# Fitting a nanobody to a UspA family protein

A surface that mixes helices, strands and loops poses a chemical problem: a binder must cover apolar patches closely while giving partners to the charges and backbone groups it buries. The target here was such a protein, a nucleotide-binding universal stress UspA family protein from Conyzicola, possibly a single domain of it. All structures and binding effects below were computed, not measured.

Target sequence: MDEHGAELADTIVVGHDGSKDGDAAFEVALGLAARLGCALRLVRAWSAETAPHGTLMAGGYVASLAEASASIARVVERDAASRAADHPEVRIDYLARFGQAEAVLIAASSGALMLVVGGRGRGGFASMLLGSVSEQCVRHAHCPVLVVRTEKHGRADRNKERVTS

Starting nanobody (VHH): QVQLVESGGGLVQPGGSLRLSCAASGFILSDRLLSWVRQAPGEGFEWVSSIYRDGLFSDGDSAKGRFTTSRDDAKNTLYLQMSNLQPEDTGVYYCATYDVWSVSDDDASWGQGTQVTVSS

Computed backbone of the complex, before any changes:
Amino acid sequence: MDEHGAELADTIVVGHDGSKDGDAAFEVALGLAARLGCALRLVRAWSAETAPHGTLMAGGYVASLAEASASIARVVERDAASRAADHPEVRIDYLARFGQAEAVLIAASSGALMLVVGGRGRGGFASMLLGSVSEQCVRHAHCPVLVVRTEKHGRADRNKERVTS
Amino acid sequence: QVQLVESGGGLVQPGGSLRLSCAASGFILSDRLLSWVRQAPGEGFEWVSSIYRDGLFSDGDSAKGRFTTSRDDAKNTLYLQMSNLQPEDTGVYYCATYDVWSVSDDDASWGQGTQVTVSS
Repeated sequence: MDEHGAELADTIVVGHDGSKDGDAAFEVALGLAARLGCALRLVRAWSAETAPHGTLMAGGYVASLAEASASIARVVERDAASRAADHPEVRIDYLARFGQAEAVLIAASSGALMLVVGGRGRGGFASMLLGSVSEQCVRHAHCPVLVVRTEKHGRADRNKERVTS
Repeated sequence: QVQLVESGGGLVQPGGSLRLSCAASGFILSDRLLSWVRQAPGEGFEWVSSIYRDGLFSDGDSAKGRFTTSRDDAKNTLYLQMSNLQPEDTGVYYCATYDVWSVSDDDASWGQGTQVTVSS
């Protein structure tokens, strides 16, 4: 039970990575939150590769994970503002968490009403049904998972790709 | 209050092994995302691995093939077993945690780090 008690059970968590599928996932999750009357938690996983240039270290100075995460969450909130305005009644928490995207999102799914993710992130091939993050979330999340795909990315033919791992 | 203390670093030759420990207090390990993070001299942070409940998440080649992350709930301690260490693994290793239920990034915690140096 967190500091909000049972309110997490009434929260949709959405993963956001700035891709088109990630933006679509946010729009769908926001619409669902509005319809269901629940809160939305937008979570951005970040790493040195995805952090704004020059924010993580300079010479002998290293920003804390908390400092960097807070800065990134503000960027995400700013970038999401126009879409969020479509549903001003929805409470949205903007969080950035350092780590691998699937680890961050799977942990965030615990206690949530559902986890919403894009079908593919950055760099997915058109023939893929799911990217690595969404596949891991489907396999391991601790709540129902909704995968949001756009038709432009999700066209597949009969040549099925088999994940061998 | 949350505290994390890393230990187990040191100087080791290439191909050697080390086990890092992160002693935690002020919270229940199983309720939090726990991560190992490293920083080479003059470089940014690099995520190494995370553990949450039964799920172990690792950076592909470096963590999956050579590093093993585990948790001992009875000792409230997170471990990183590193094998076949290479000079590129040199850096300060931190453990970090987020309360997965918190809405504030200000609640993230990490320790002071432990130095790992791999050189001949």

Numbering runs sequentially along each chain, without an antibody scheme. In the starting model, the binder's framework residues V37, F45 and W47 gathered around target F98. Its CDR2 lay against target A103, I106 and H142, while CDR3 reached target D93 and R97. Each trial mutated the parent sequence, meaning the best design up to that point. All mutations were in the binder.

## Trial 1: L33V/L56D

L33V/L56D was predicted to improve binding. In CDR1, L33 had rested on target V104; in a shifted pose, the shorter valine met A103, I106 and A107 on the same helix. In CDR2, position 56 went from no lasting contact to touching target H140, which binder Y52 also reached. Either mutation could have driven the shift, and both entered the parent sequence.

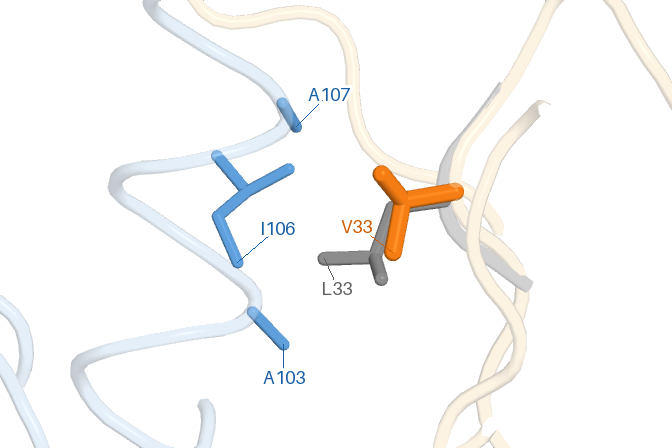
L33V near target A103, I106 and A107, with the old binder laid onto the new pose, the old side chain gray, the new one orange and target residues blue. The close-ups each come from a single predicted structure, whose polar contacts are dashed; some don't hold up in repeat predictions, and the text doesn't count them.

## Trial 2: D31K/V100G/W101A

With D31K/V100G/W101A, the modelled interaction got stronger. Position 31 stayed off the target. In CDR3, V100 had touched target A108 and hydrogen-bonded to R41, while W101 had covered S110 to A112. Their small replacements only grazed the surface, but the backbone of binder S104 gained a hydrogen bond to target R97. Shedding bulk may have let the loop settle along that strand. All three mutations were kept.

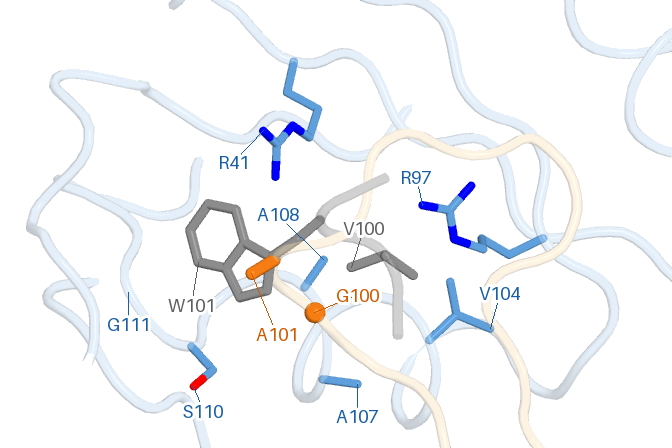
W101A and V100G among target residues including R41, R97, A108 and S110.

## Trial 3: S50I/R53S/V103I

S50I/R53S/V103I gave a poorer predicted binder. Isoleucine at CDR2 position 50 replaced a hydrogen bond to target Q100 with packing against Q100, E102 and A103, and binder S58 also lost its bond to Q100. S53 hardly reached target H142, where arginine had rested. I103 added target D93 to its R41 contact, which apparently did not compensate. The parent sequence stood.

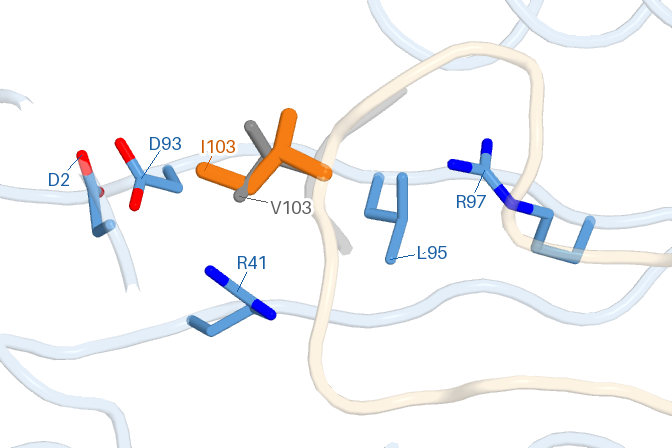
V103I beside target R41, D93, L95 and R97.

## Trial 4: V33L/G100V

V33L/G100V was predicted to impair binding severely. No reliable pose emerged, so the new contacts could not be read. Both reversions enlarged residues facing the target helix around A107, which makes crowding a plausible cause. They were discarded.

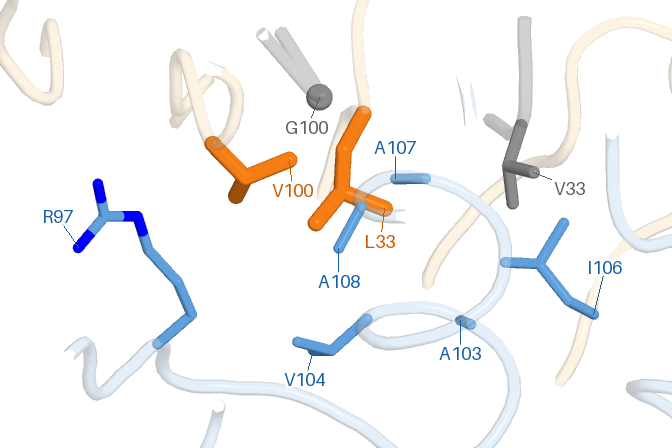
G100V and V33L with target R97, A103, V104, I106, A107 and A108.

## Trial 5: I28T/R53I

The I28T/R53I variant was predicted to bind more weakly and was dropped. CDR1 position 28 made no persistent contact either way, and isoleucine lay against target H142 as arginine had. The contacts did not explain the decline.

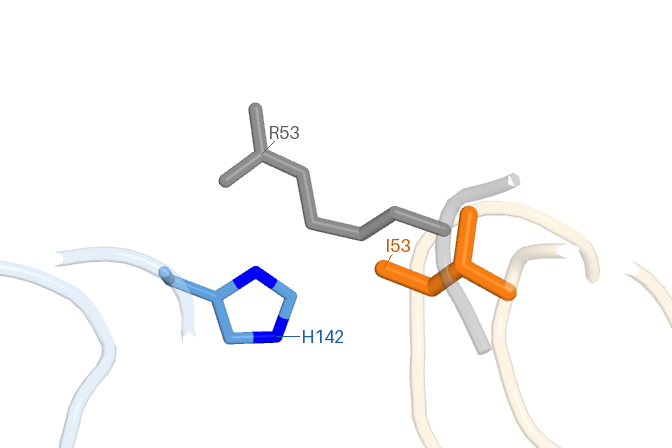
R53I next to target H142.

## Trial 6: R53P/V103A

The modelled interface deteriorated with R53P/V103A. Proline kept the contact with target H142, and binder D54 gained a hydrogen bond to target H140. Alanine, however, left target R41 and only brushed L95 and R97. Poorer coverage of the strands or a constrained CDR2 backbone could have been responsible. Neither mutation was retained.

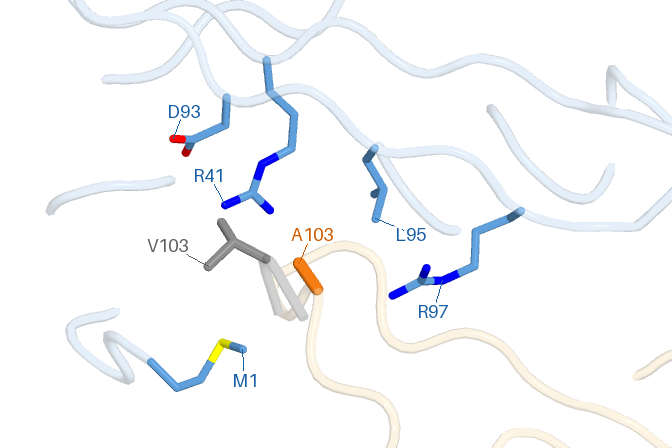
V103A near target R41, D93, L95 and R97.

## Trial 7: S50T/G100A

S50T/G100A weakened the modelled interaction. Threonine preserved the bond to target Q100 and added contact with A103. Unlike glycine, A100 sat firmly against target A107 and A108, and its backbone bonded to R41. Yet binder Y98 and S104 lost their hydrogen bonds to target F98 and R97, suggesting that even a methyl group could displace CDR3. The parent sequence was unchanged.

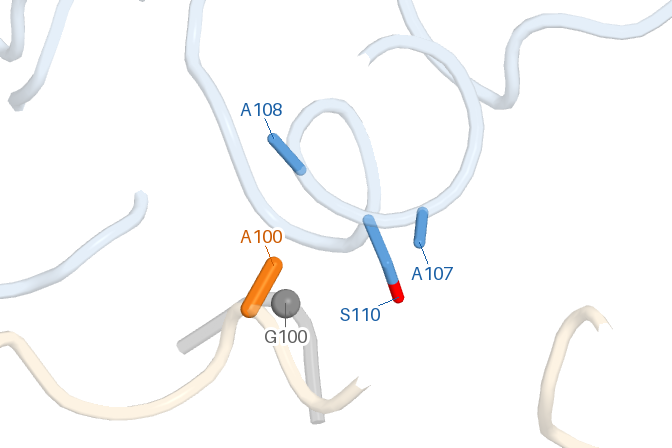
G100A facing target A107, A108 and S110.

## Trial 8: R53N/D105Y

R53N/D105Y was predicted to impair binding. Asparagine kept arginine's contact with target H142 and added a hydrogen bond to it. In CDR3, tyrosine traded aspartate's contact with target A70 for L95. Removing a negative charge near target R97 might have outweighed the new bond. The pair was set aside.

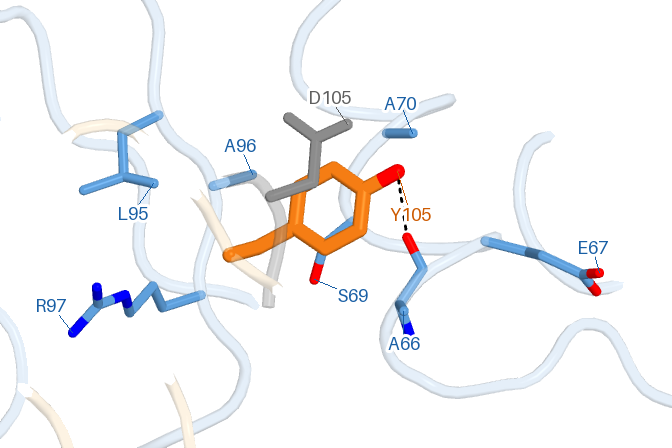
D105Y with target residues including A66, A70, L95 and R97.

## Trial 9: Y52F/D105Y

Y52F/D105Y was also a poorer predicted binder and was not adopted. Phenylalanine maintained tyrosine's contacts with target I106 and H140, whereas Y105 left target A70 and merely skimmed A96 and R97. This pointed to D105Y, shared with the previous trial, without proving it the cause.

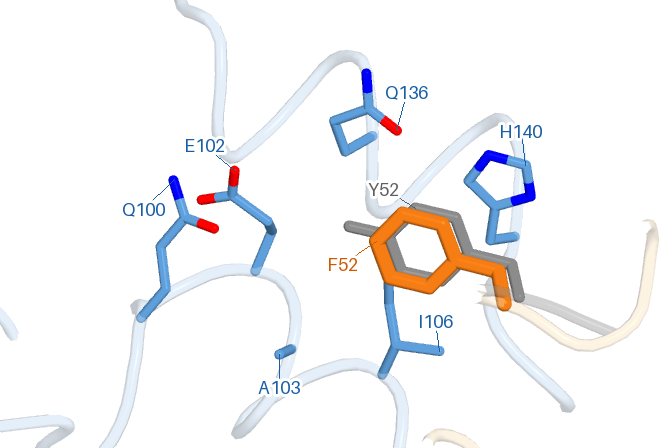
Y52F among target residues including A103, I106 and H140.

## Trial 10: K31S/A108L

The K31S/A108L variant was predicted to bind more tightly. Position 31 remained away from the target, while leucine at the previously uninvolved CDR3 position 108 just reached target L65. Contact with target F98 was gained by binder W47 and lost by W110. These small changes offered no clear explanation. Both mutations joined the parent sequence.

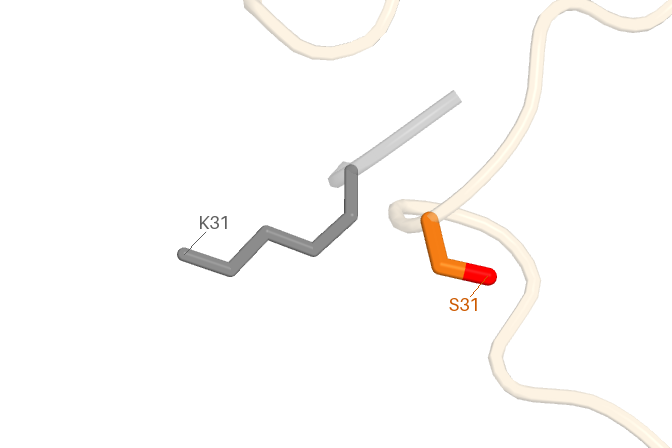
K31S, with no target residue close enough to be drawn.

## Trial 11: L34M/D54Y

L34M/D54Y improved the modelled interface. CDR1 position 34 engaged the target in neither form. At position 54, a hydrogen bond to target H140 gave way to tyrosine packing against it, a reasonable match for histidine's flat ring. Binder Y98 exchanged contact with target R97 for V104, and D105 reached target A66. Both mutations were carried forward, though an indirect contribution from methionine could not be excluded.

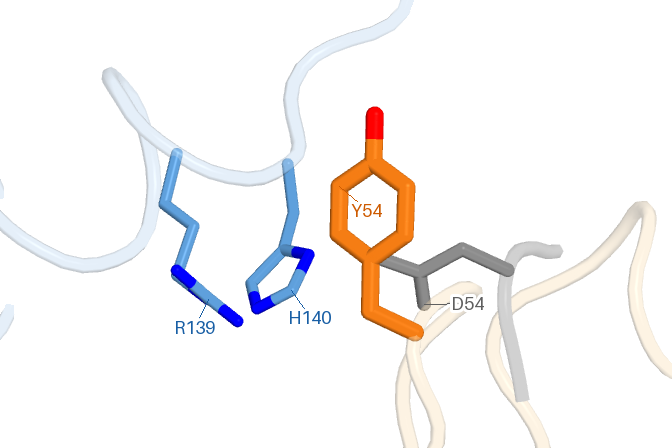
D54Y beside target R139 and H140.

## Trial 12: D56N/S102T

With D56N/S102T, the modelled interaction got much weaker. Binder D56 had formed a salt bridge with target R139 and a hydrogen bond to H140. Neutral asparagine bonded to Q136 and H140 but lost the bridge, a likely cost. T102 preserved serine's backbone bond to target R97, although neighboring A101 lost its own to R41. The parent sequence stayed.

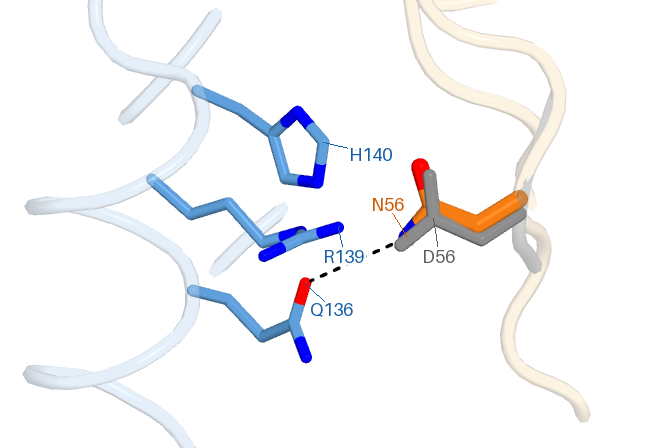
D56N near target Q136, R139 and H140.

## Trial 13: Y52F/D56G

Y52F/D56G made a far poorer predicted binder and was rejected. F52 matched tyrosine's contacts with target A103, I106 and H140, but glycine gave up both the R139 salt bridge and the H140 hydrogen bond. Binder R53 also lost its bond to the backbone of target A141. The missing carboxylate was again the likelier cause.

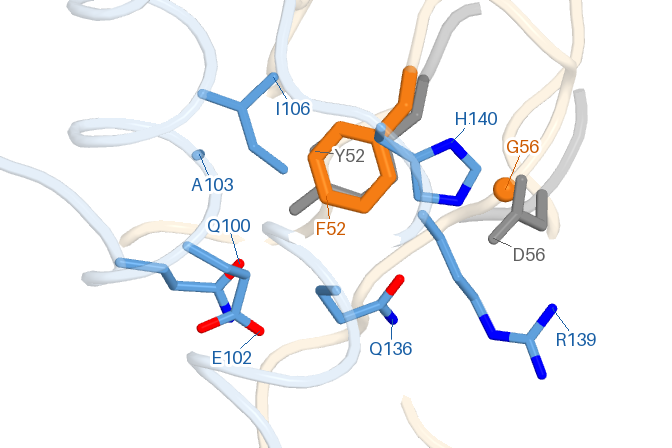
Y52F and D56G with target residues including I106, R139 and H140.

## Trial 14: Y98I/A101I

The modelled interface deteriorated sharply with Y98I/A101I. I98 still touched target V104 and A107 but lacked tyrosine's hydrogen bond to the F98 backbone. I101 kept its backbone bond to target R41 and added contacts with R97 and A108. Binder E46 also came near the like-charged target E49. The lost bond, added bulk and repulsion may all have contributed, and neither mutation was kept.

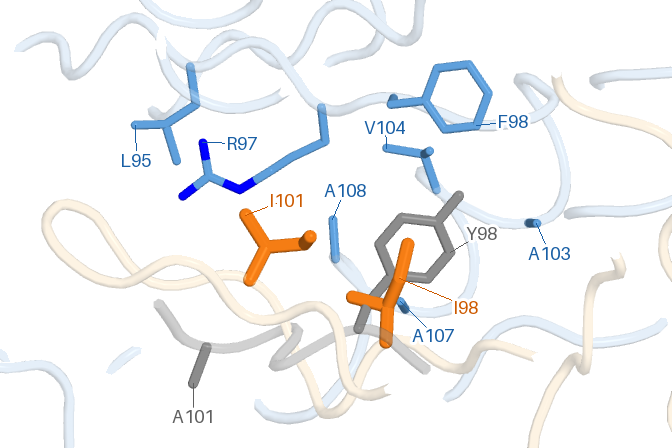
Y98I and A101I among target residues including R97, F98, V104 and A107.

## Trial 15: R53Q/S58Y

The R53Q/S58Y variant was predicted to bind much more weakly. Glutamine bonded to target H142 instead of the A141 backbone. In CDR2, Y58 lay against target Q100, where serine had only grazed E102. Binder V33, V103 and D105 all lost contacts, hinting at a wider disturbance of the fit. The pair was discarded.

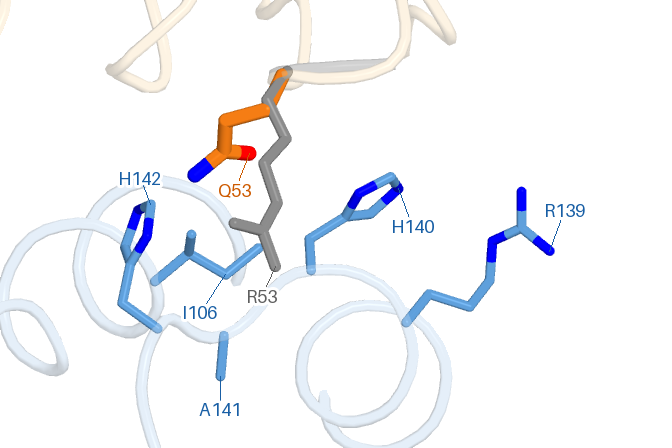
R53Q beside target residues including H140, A141 and H142.

## Trial 16: D56G/V103L

D56G/V103L was predicted to impair binding greatly. Glycine again forfeited the bonds to target R139 and H140. Leucine touched only target R41, whereas valine had spanned R41, D93 and L95, and binder D105 left target A66 and A70. Both loops thus lost contacts, and the parent sequence remained.

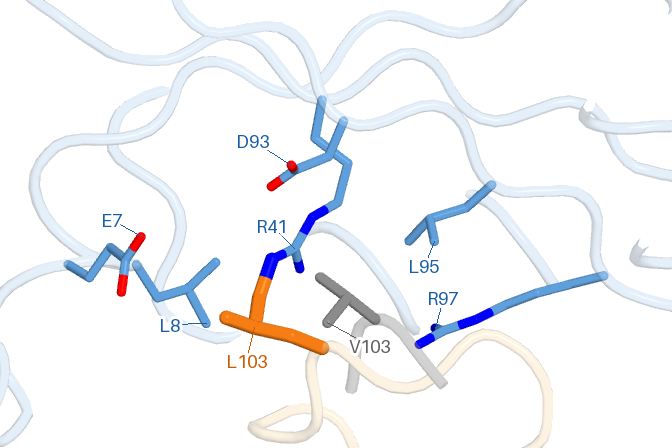
V103L near target R41, D93, L95 and R97.

## Trial 17: Y52F/D105P

Y52F/D105P left predicted binding essentially unchanged. F52 kept tyrosine's contacts and added target E102, while proline rested on target A66 and A70 as aspartate had. Unless the effects cancelled, neither the hydroxyl nor the charge was essential here, so the trouble with D105Y may have been size. The parent sequence was retained.

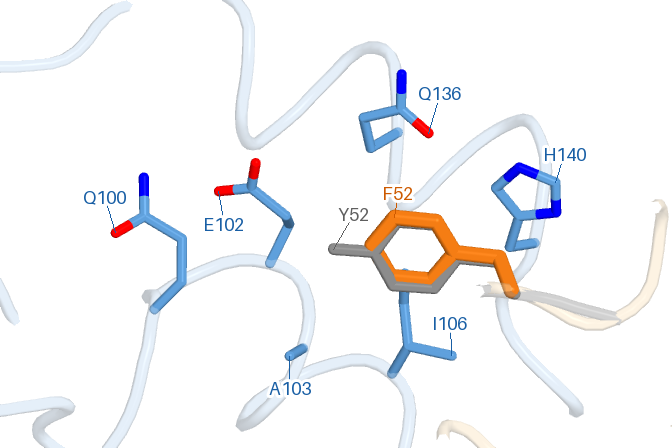
Y52F with target residues including E102, A103, I106 and H140.

## Trial 18: Y52F/G100P

The modelled interaction got weaker with Y52F/G100P. F52 again preserved tyrosine's contacts. Like glycine, proline touched the target only lightly, but binder A101 lost its backbone bond to target R41, and D105 left A66. Since Y52F had seemed tolerable, proline's rigid ring was the stronger suspect. The pair was not adopted.

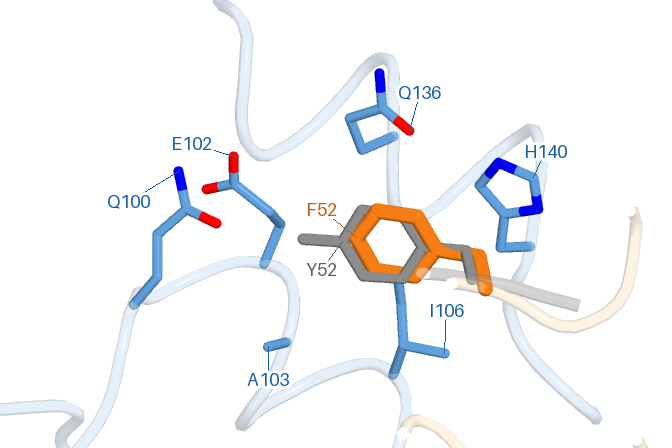
Y52F facing target residues including A103, I106 and H140.

## The resulting design

The best design came from trial 11 and carried D31S, L33V, L34M, D54Y, L56D, V100G, W101A and A108L. It was a far better predicted binder than the start, with moderate confidence in its modelled interface.

Final sequence: QVQLVESGGGLVQPGGSLRLSCAASGFILSSRVMSWVRQAPGEGFEWVSSIYRYGDFSDGDSAKGRFTTSRDDAKNTLYLQMSNLQPEDTGVYYCATYDGASVSDDDLSWGQGTQVTVSS

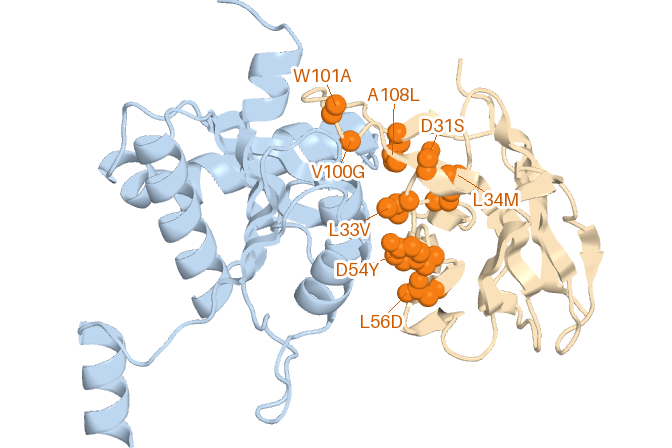
The whole final complex, with the target pale blue, the binder pale orange and side chains that differ from the start as orange spheres.

## What this target wants from a binder

Because mutations came in groups, these preferences are inferences. The predictions favored an aspartate at binder position 56 to meet target R139 and H140, with aromatic rings at 52 and 54 against that histidine. They favored arginine at 53 near target A141, a compact valine at 33 on the helix bearing A103, I106 and A107, and apolar framework residues V37, F45 and W47 around target F98.

In CDR3, they favored tyrosine at 98 to bond with the target's F98 backbone, then glycine and alanine at 100 and 101. This slim loop made backbone bonds to target R41 and R97, placed V103 over the strands and paired D107 with R97. Position 105 suited a compact residue against target A66 and A70.

The predictions argued against neutralizing binder position 56, replacing R53, Y98 or V103, and adding bulk at 100, 101 or 105. Extra contacts were generally a poor trade when they came with the loss of the R139 salt bridge or the hydrogen bonds along the target's strands.